Biochemist: The target is a DUF2461 domain-containing protein from the Bacteroidota/Chlorobiota group.

Target sequence: MFLLNYNCKLIFLLESPYFFISTKDEYKPKNGTFMIFFDKDCLLFLKELSQNNNREWFNKNKERYIKSVKEPFKIFIQHMIYKIQEDNPNLIVTPKEAIFRIYRDVRFSKDKSPYKTQLGAVIANGGRKSLNGTEVYIEISPQYVRLYSGIYQLSKENLYNLRTYIAKNLTLFNKTLNDKKFKRTFKTILGDRNKRLPKEFQSVFEKQPLIANKQFYFYKEEKAELLLSEKLTAILVKHYFTSKPMNTFLKEGIK

Starting minibinder: NPESERLAVEAAASVVRRNGGSLEVLRILLAALADGPTGDEEDKNEDMDEIEKWLDEHIFAPQRR

Predicted complex (target, then binder):
Amino acid sequence: MFLLNYNCKLIFLLESPYFFISTKDEYKPKNGTFMIFFDKDCLLFLKELSQNNNREWFNKNKERYIKSVKEPFKIFIQHMIYKIQEDNPNLIVTPKEAIFRIYRDVRFSKDKSPYKTQLGAVIANGGRKSLNGTEVYIEISPQYVRLYSGIYQLSKENLYNLRTYIAKNLTLFNKTLNDKKFKRTFKTILGDRNKRLPKEFQSVFEKQPLIANKQFYFYKEEKAELLLSEKLTAILVKHYFTSKPMNTFLKEGIK
Amino acid sequence: NPESERLAVEAAASVVRRNGGSLEVLRILLAALADGPTGDEEDKNEDMDEIEKWLDEHIFAPQRR
């Protein structure tokens, strides 16, 4: 068995009756796109956490967090990484690198709640440390599942470079922005805008106001119940492919 | 932490019960479990990654409904 170099707990799982029963009687050919990772306790835990956001409640419910939320999310993100790697074999990331911690940094916040009520993962080379190389950011909460793409944070230099790239490639930018699938799924590019632009961008602004953006990101929101569906991965992979032309355009502009 | 490892195995078992033990499921589980336990050091008020902090303050907060 190729698992001889794996930890004993995984070997125990693979020798369990659940594994043999599943492979024998319930096996149906699946392409890995139709899998269920979460049960209702994932959403229930996150909702209850939002209503009881304190250390005492969390510690009493930590077993639920690990079993129904943390580990299922890790497994799901590993699945998404594999699906994206089928398209982009240069993607190198693990769930540990991709997944944000549940703890909030409350040092500079009026809200002192110690825990996030959403989970997030950055699927990019280097995981959550790589804003400009991001393929997608996935966020789940009691209310939604969201897939984000684009560029969230730009240095002054990279913002200038991206604006220059948009200006030089305005026809392609507009075509990509107005693609039927992109518009239906993501609608438009979001971000705060500068009040003033360098003179060289002002004529482009008249044709395409998005050149004034300070960030260039977009997302699709799905209902939280999607987490419980076997279609979860397929829907998010579809959004990933729809995001690629614009995300690729934007990434090229900051090289 | 033995309790966290036990719960991780139970979570993996639940995925097998829901989806069967196909090669694709096994590959995903092996990779996820081999990645090891994610940090759970509750006593560390570790800094949120600067990227996450920036996203929460500038991107995600304005988009909440």
């Amino acid at each position: 068995m190729f698992l001889l170099n794996y930890n004993c707990k995984l070997i125990f799982l693979l020798e369990s009756p659940y594994f043999f029963i599943s492979t024998k009687d319930e096996y149906k050919p699946k392409n890995g796109t139709f899998m269920i990772f979460f049960d209702k306790d994932c959403l229930l835990f996150l909702k209850e956490l939002s209503q009881n956001n304190n250390r005492e409640w969390f510690n009493k419910n930590k077993e639920r967090y690990i079993k129904s939320v943390k580990e299922p999310f890790k497994i799901f993100i590993q699945h998404m990484i594999y699906k994206i790697q089928e398209d982009n074999p240069n993607l190198i990331v693990t769930p540990k690198e991709a997944i944000f911690r549940i703890y909030r940094d409350v040092r500079f916040s009026k809200d002192k709640s110690p825990y996030k009520t959403q989970l997030g993962a950055v699927i990019a080379n280097g995981g959550r440390k790589s804003l400009n190389g991001t393929e997608v950011y996935i966020e789940i909460s009691p209310q939604y599942v969201r897939l984000y793409s684009g560029i969230y944070q730009l240095s002054k230099e990279n913002l200038y470079n991206l604006r220059t790239y948009i200006a030089k490639n305005l026809t392609l930018f507009n075509k990509t922005l107005n693609d039927k699938k992109f518009k239906r799924t993501f609608k438009t590019i979001l971000g705060d805008r500068n009040k003033r632009l360098p003179k060289e961008f002002q004529s482009v602004f008249e044709k395409q106001p998005l050149i004034a953006n300070k960030q260039f990101y977009f997302y699709k929101e799905e209902k939280a119940e999607l987490l419980l569906s076997e279609k979860l991965t397929a829907i998010l992979v579809k959004h990933y492919f729809t995001s690629k032309p614009m995300n690729t355009f934007l990434k090229e502009g900051i090289k | 932490n033995p309790e966290s490892e036990r719960l991780a195995v139970e979570a993996a078992a639940s995925v097998v019960r829901r989806n069967g033990g196909s090669l694709e499921v096994l590959r995903i589980l092996l990779a996820a479990l081999a990645d090891g336990p994610t940090g759970d050091e509750e006593d560390k008020n570790e800094d949120m990654d600067e990227i996450e902090k920036w996203l929460d303050e500038h991107i995600f907060a304005p988009q909440r409904r």

Structural biologist: All the structures and binding effects we discuss are computed predictions, not measurements.

Biochemist: What does Phe60→Trp do in the binder's fourth helix?

Structural biologist: It is expected to enhance affinity, so this variant becomes the current lead. Phe60 rests against target Tyr137, whereas tryptophan lies against target Phe100, Lys116 and Gln118 and hydrogen-bonds to Glu139. A larger ring with an NH donor probably suits this partly polar surface.

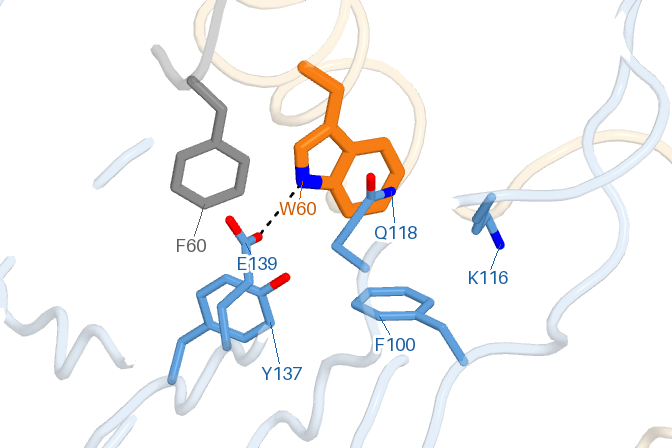
Phe60→Trp near target Phe100, Lys116, Gln118, Tyr137 and Glu139, with the old side chain gray, the new one orange and target residues blue. Only one of the repeated predictions is pictured each time, with dashes for its possible hydrogen bonds; the text counts only contacts that most of the models share.

Biochemist: And Glu24→Ile, in the second helix?

Structural biologist: Predicted affinity is lower, so Glu24 stays. Its hydrogen bond to the backbone of target Gly32 gives way to packing against Pro29, Asn31 and Gly32. Nonpolar contact seems a poor exchange at this target loop.

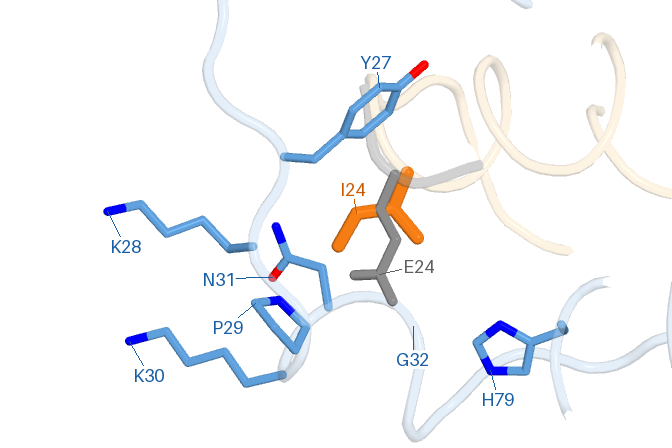
Glu24→Ile beside target Pro29, Asn31 and Gly32.

Biochemist: How about Leu55→His in the fourth helix?

Structural biologist: Predicted affinity is about the same, and the current lead keeps leucine. Histidine preserves the contacts with target Phe100 and Tyr137 and adds Tyr152. Its ring apparently fits among these aromatics without offering an advantage.

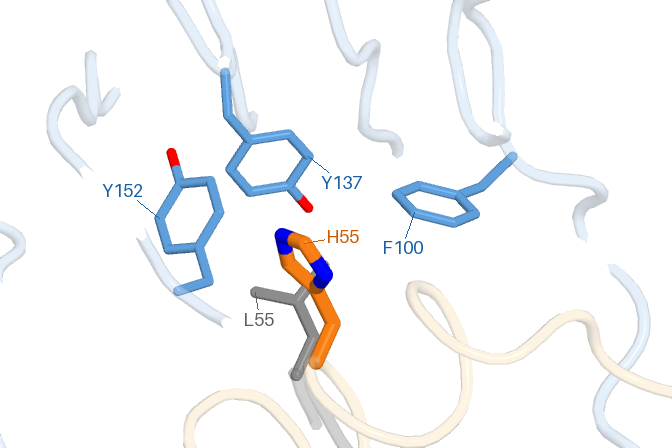
Leu55→His among target Phe100, Tyr137 and Tyr152.

Biochemist: What if Val25→Ile in the second helix comes with Glu50→Pro in the fourth?

Structural biologist: Predicted affinity is higher, and both are carried forward. Either residue at 25 sits against target Met35, and either at 50 only grazes target Gln153. Isoleucine might fill space better, or proline might steady the start of its helix, but the contacts don't settle it.

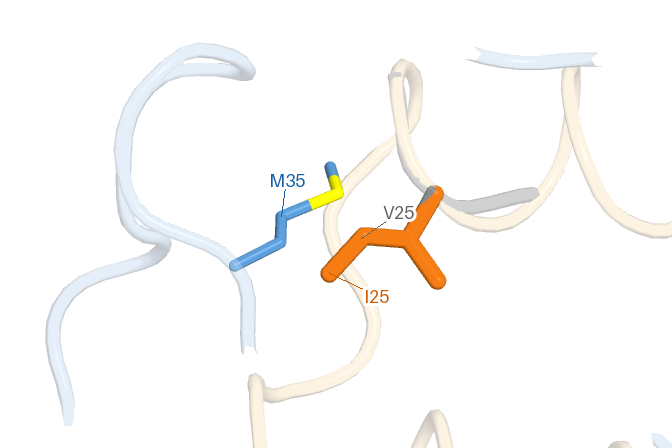
Val25→Ile next to target Met35.

Biochemist: Take Val9→Ile, Arg27→Ala, Lys44→Arg and Ile51→Glu together, one in each helix.

Structural biologist: That set is expected to reduce affinity and is dropped. Glu51 gains a hydrogen bond to target Thr134 but loses isoleucine's packing against Phe100 and Arg128, and a charge may be costly in that largely hydrophobic spot. Blame is uncertain, though: Ala27 nearly lets go of target Tyr82, residue 9 moves from target Phe12 and Leu13 to Lys9, and Arg44 finds no lasting partner.

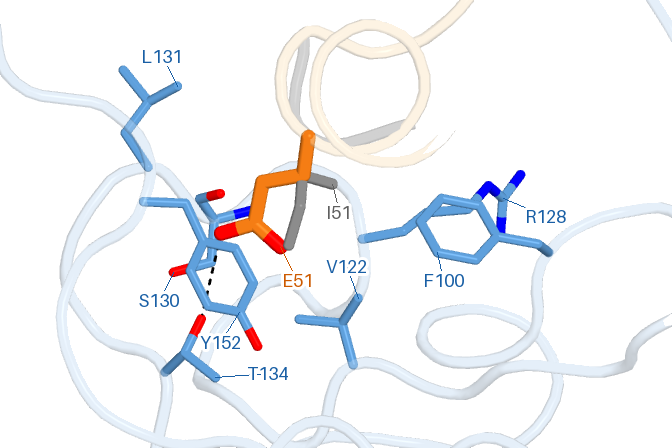
Ile51→Glu amid target Phe100, Val122, Arg128, Thr134 and Tyr152.

Biochemist: What about Asp47→Pro, in the loop before the fourth helix?

Structural biologist: It leaves predicted affinity essentially unchanged, so the current lead stands. Aspartate forms a salt bridge with target Arg107 but also lies near target Asp105. Proline removes both attraction and repulsion, which may cancel out.

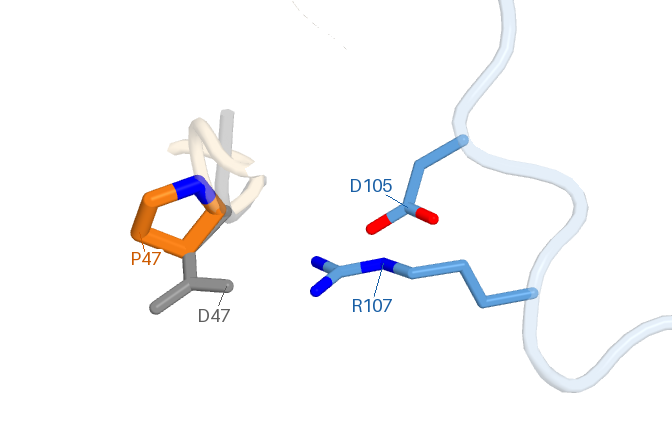
Asp47→Pro near target Asp105 and Arg107.

Biochemist: And Leu29→Ala in the second helix?

Structural biologist: This is expected to enhance affinity, and it joins the current lead. Leucine presses against target Ile75, which alanine hardly reaches. However, binder Val15 gains contact with target Phe37 and Pro72, and binder Ala32 with target Lys74. The smaller side chain may let both helices settle more snugly.

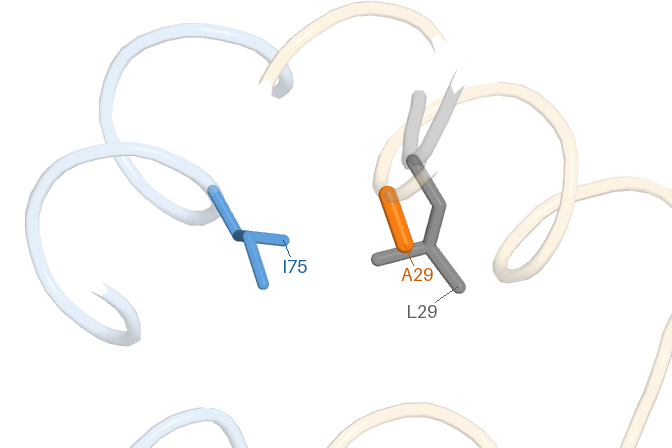
Leu29→Ala beside target Ile75.

Biochemist: In the same helix, how do Leu23→Phe and Ala29→Ile fare?

Structural biologist: Predicted affinity is lower, and neither is kept. Residue 23 has no consistent target contact in either form. Ile29 restores packing against target Ile75, while binder Val15 loses target Phe37 and Pro72. That fits a preference for a small residue at 29, though Phe23 could contribute.

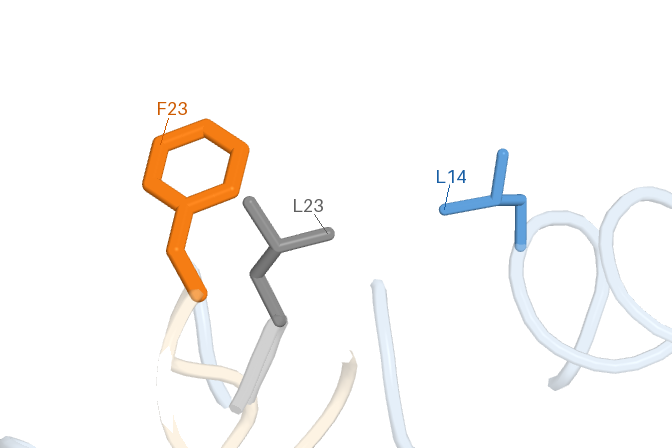
Leu23→Phe with target Leu14.

Biochemist: Suppose Ala11→Val in the first helix and Asn45→Gln in a loop accompany Leu55→Arg and Arg64→Leu in the fourth helix.

Structural biologist: Together they are expected to reduce affinity, so the current lead holds. The binder shifts, and loses Asn45's backbone hydrogen bond to target Arg107 and Arg64's salt bridge to target Asp111. Arg55 leaves target Tyr137 and hydrogen-bonds to Arg128, Ser130 and Tyr152, while Val11 adds target Pro72. No single substitution can be blamed.

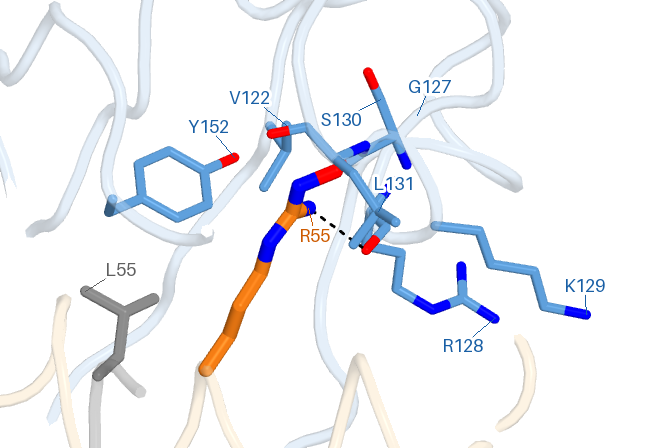
Leu55→Arg near target Arg128, Ser130 and Tyr152.

Biochemist: What about Ser4→Glu in the first helix and Asp43→Arg in the third, with Pro37→Asp and Asp47→Pro in loops?

Structural biologist: Predicted affinity is higher, and all four enter the current lead. Glu4 and Asp37 form salt bridges with target Lys62 and Lys70, respectively. Asp43 only brushes target Arg101, but Arg43 lies against it and makes backbone-mediated hydrogen bonds with it and Ile99, despite the nearby positive charge of target Arg128. Pro47 again gives up the bridge to target Arg107. Since that substitution is neutral alone, the gain plausibly comes from the others.

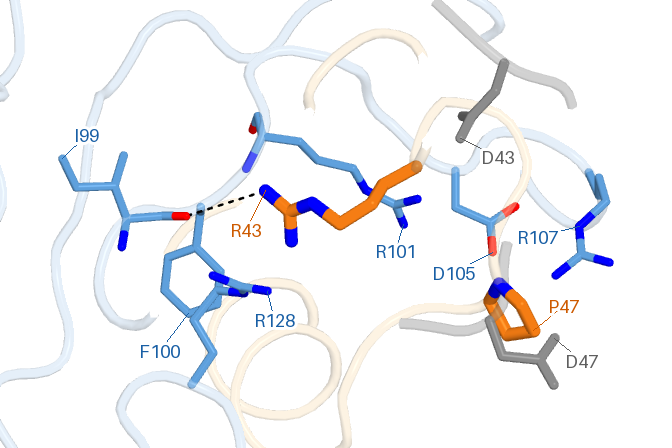
Asp43→Arg and Asp47→Pro with target Ile99, Arg101, Asp105, Arg107 and Arg128.

Biochemist: And the loop substitutions Asp37→Pro and Glu46→Ala?

Structural biologist: Predicted affinity hardly moves, and they aren't adopted. The salt bridge to target Lys70 disappears, suggesting it is dispensable. Ala46 keeps the hydrogen bond to target Arg101, which uses the binder's backbone and so needs no glutamate side chain.

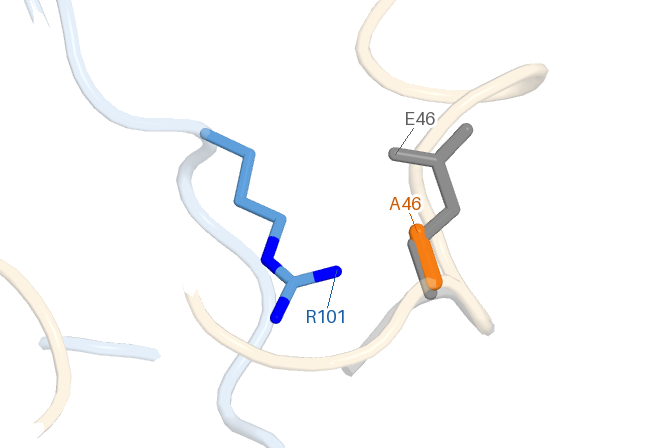
Glu46→Ala beside target Arg101.

Biochemist: How does Ala32→Arg in the second helix do with Glu41→Asp in the third?

Structural biologist: The pair is expected to reduce affinity and is set aside. Ala32 nestles against target Lys74 and Ile75, with its backbone hydrogen-bonded to Lys74. Arginine reaches target Gln78 and Pro95 but loses that bond and the Ile75 contact. Asp41 keeps the polar links to target Lys62 and Tyr103 but no longer packs against the tyrosine. Either loss could matter.

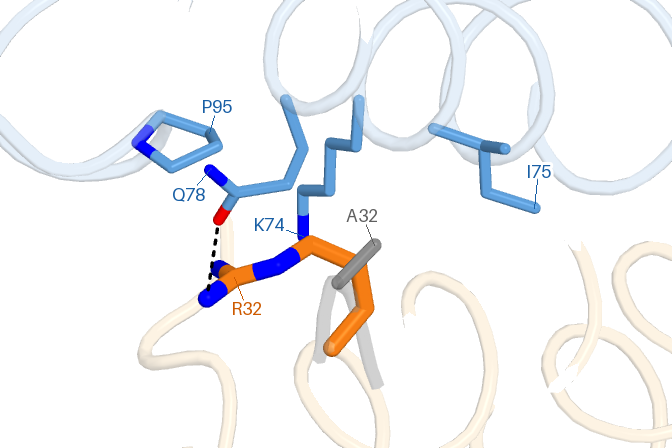
Ala32→Arg among target Lys74, Ile75, Gln78 and Pro95.

Biochemist: Back in the fourth helix, what does Leu55→Phe do?

Structural biologist: Affinity is expected to stay similar, so leucine remains. Phenylalanine keeps target Tyr137 and trades Phe100 for Tyr148 and Tyr152. As with histidine, this aromatic patch seems to tolerate a ring without rewarding it.

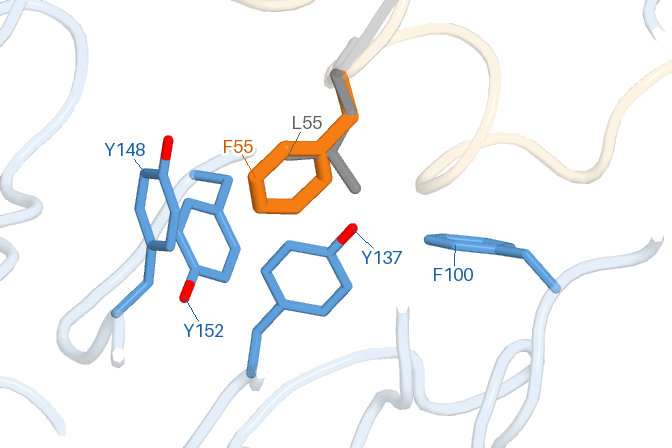
Leu55→Phe among target Phe100, Tyr137, Tyr148 and Tyr152.

Biochemist: And Ala32→Asp by itself?

Structural biologist: Predicted affinity is lower, so alanine stays. Aspartate makes a salt bridge with target Lys74, but sits near the negative Glu71 and loses both the backbone hydrogen bond and the Ile75 packing. Arginine loses those too, which suggests that close fit matters more here than charge.

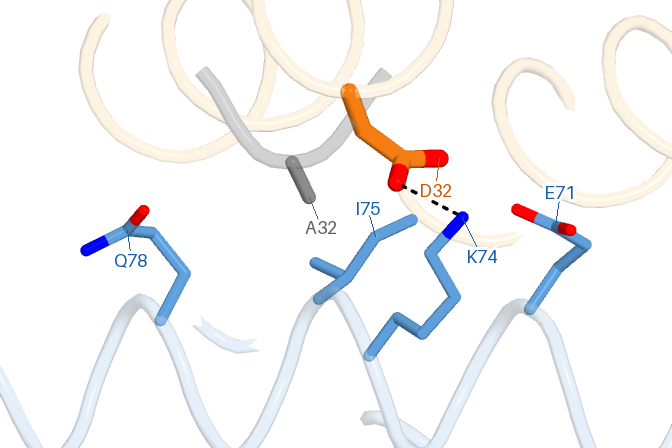
Ala32→Asp near target Glu71, Lys74, Ile75 and Gln78.

Biochemist: What about Gly20→Tyr, between the first two helices?

Structural biologist: There is no real change in predicted affinity, and glycine is retained. Glycine skims target Thr23, and tyrosine only skims Thr23 and Glu26, so the ring apparently finds little to grip.

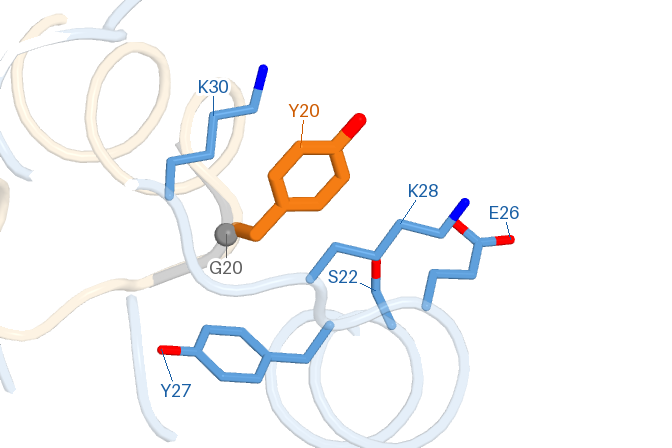
Gly20→Tyr with target Ser22, Glu26 and Tyr27.

Biochemist: How does Glu46→Trp fare, in the loop after the third helix?

Structural biologist: Predicted affinity is far lower, and the current lead is unchanged. The backbone hydrogen bond to target Arg101 vanishes with nothing in its place. Binder Thr38 also loses its packing against target Lys74 and Ile99, as does binder Asp40 against target Tyr103. Because alanine preserves the bond, tryptophan's bulk probably displaces the loop.

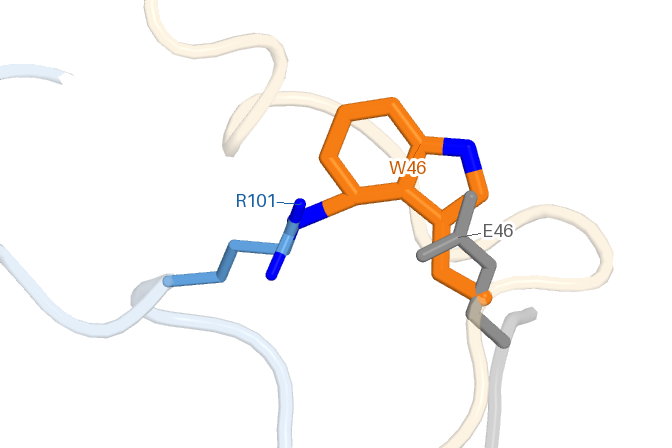
Glu46→Trp with target Arg101.

Biochemist: And Ile28→His and Leu33→Lys in the second helix, with Ile51→Asp and Gln63→Trp in the fourth?

Structural biologist: They are expected to reduce affinity greatly, and none is kept. His28 hydrogen-bonds to target His79 but loses Met35, Ile75 and Gln78. Asp51 hydrogen-bonds to target Gln153 but loses Phe100, Val122 and Arg128. Lys33 loosens the contact with target Tyr6, and Trp63 forfeits hydrogen bonds to target Tyr144 and Arg146. Lost hydrophobic packing likely contributes, but the effects can't be separated.

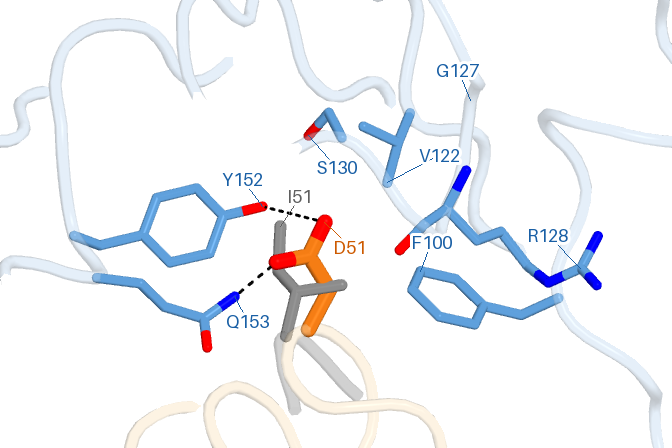
Ile51→Asp amid target Phe100, Val122, Arg128, Tyr152 and Gln153.

Biochemist: Which variant is best overall?

Structural biologist: The one carrying Ser4→Glu, Val25→Ile, Leu29→Ala, Pro37→Asp, Asp43→Arg, Asp47→Pro, Glu50→Pro and Phe60→Trp. Its predicted affinity is far higher than the starting design's, and its interface is modelled with confidence.

Its sequence: NPEEERLAVEAAASVVRRNGGSLEILRIALAALADGDTGDEERKNEPMDPIEKWLDEHIWAPQRR

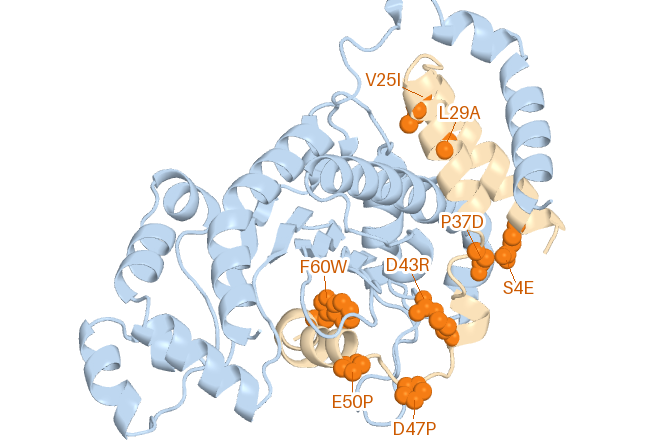
The whole final complex, with the target pale blue, the binder pale orange and side chains that differ from the start as orange spheres.

Biochemist: So what does this target want from a binder?

Structural biologist: The predictions favor tryptophan at binder position 60, combining packing with a hydrogen bond to target Glu139, and small residues at 29 and 32, beside target Lys74 and Ile75. Binder Ile28 and Ile51 look like hydrophobic anchors, although they change only within groups. Position 55 accepts leucine, histidine or phenylalanine.

Around these, the favored design keeps glutamate at 24, pairs binder Glu4 with target Lys62, and holds target Arg101 through binder Arg43 and the backbone at 46. The predictions argue against bulk at 29, 32 or 46, isoleucine at 24 and, less certainly, an acidic residue at 51. An extra hydrogen bond or salt bridge is unlikely to pay if it costs close packing.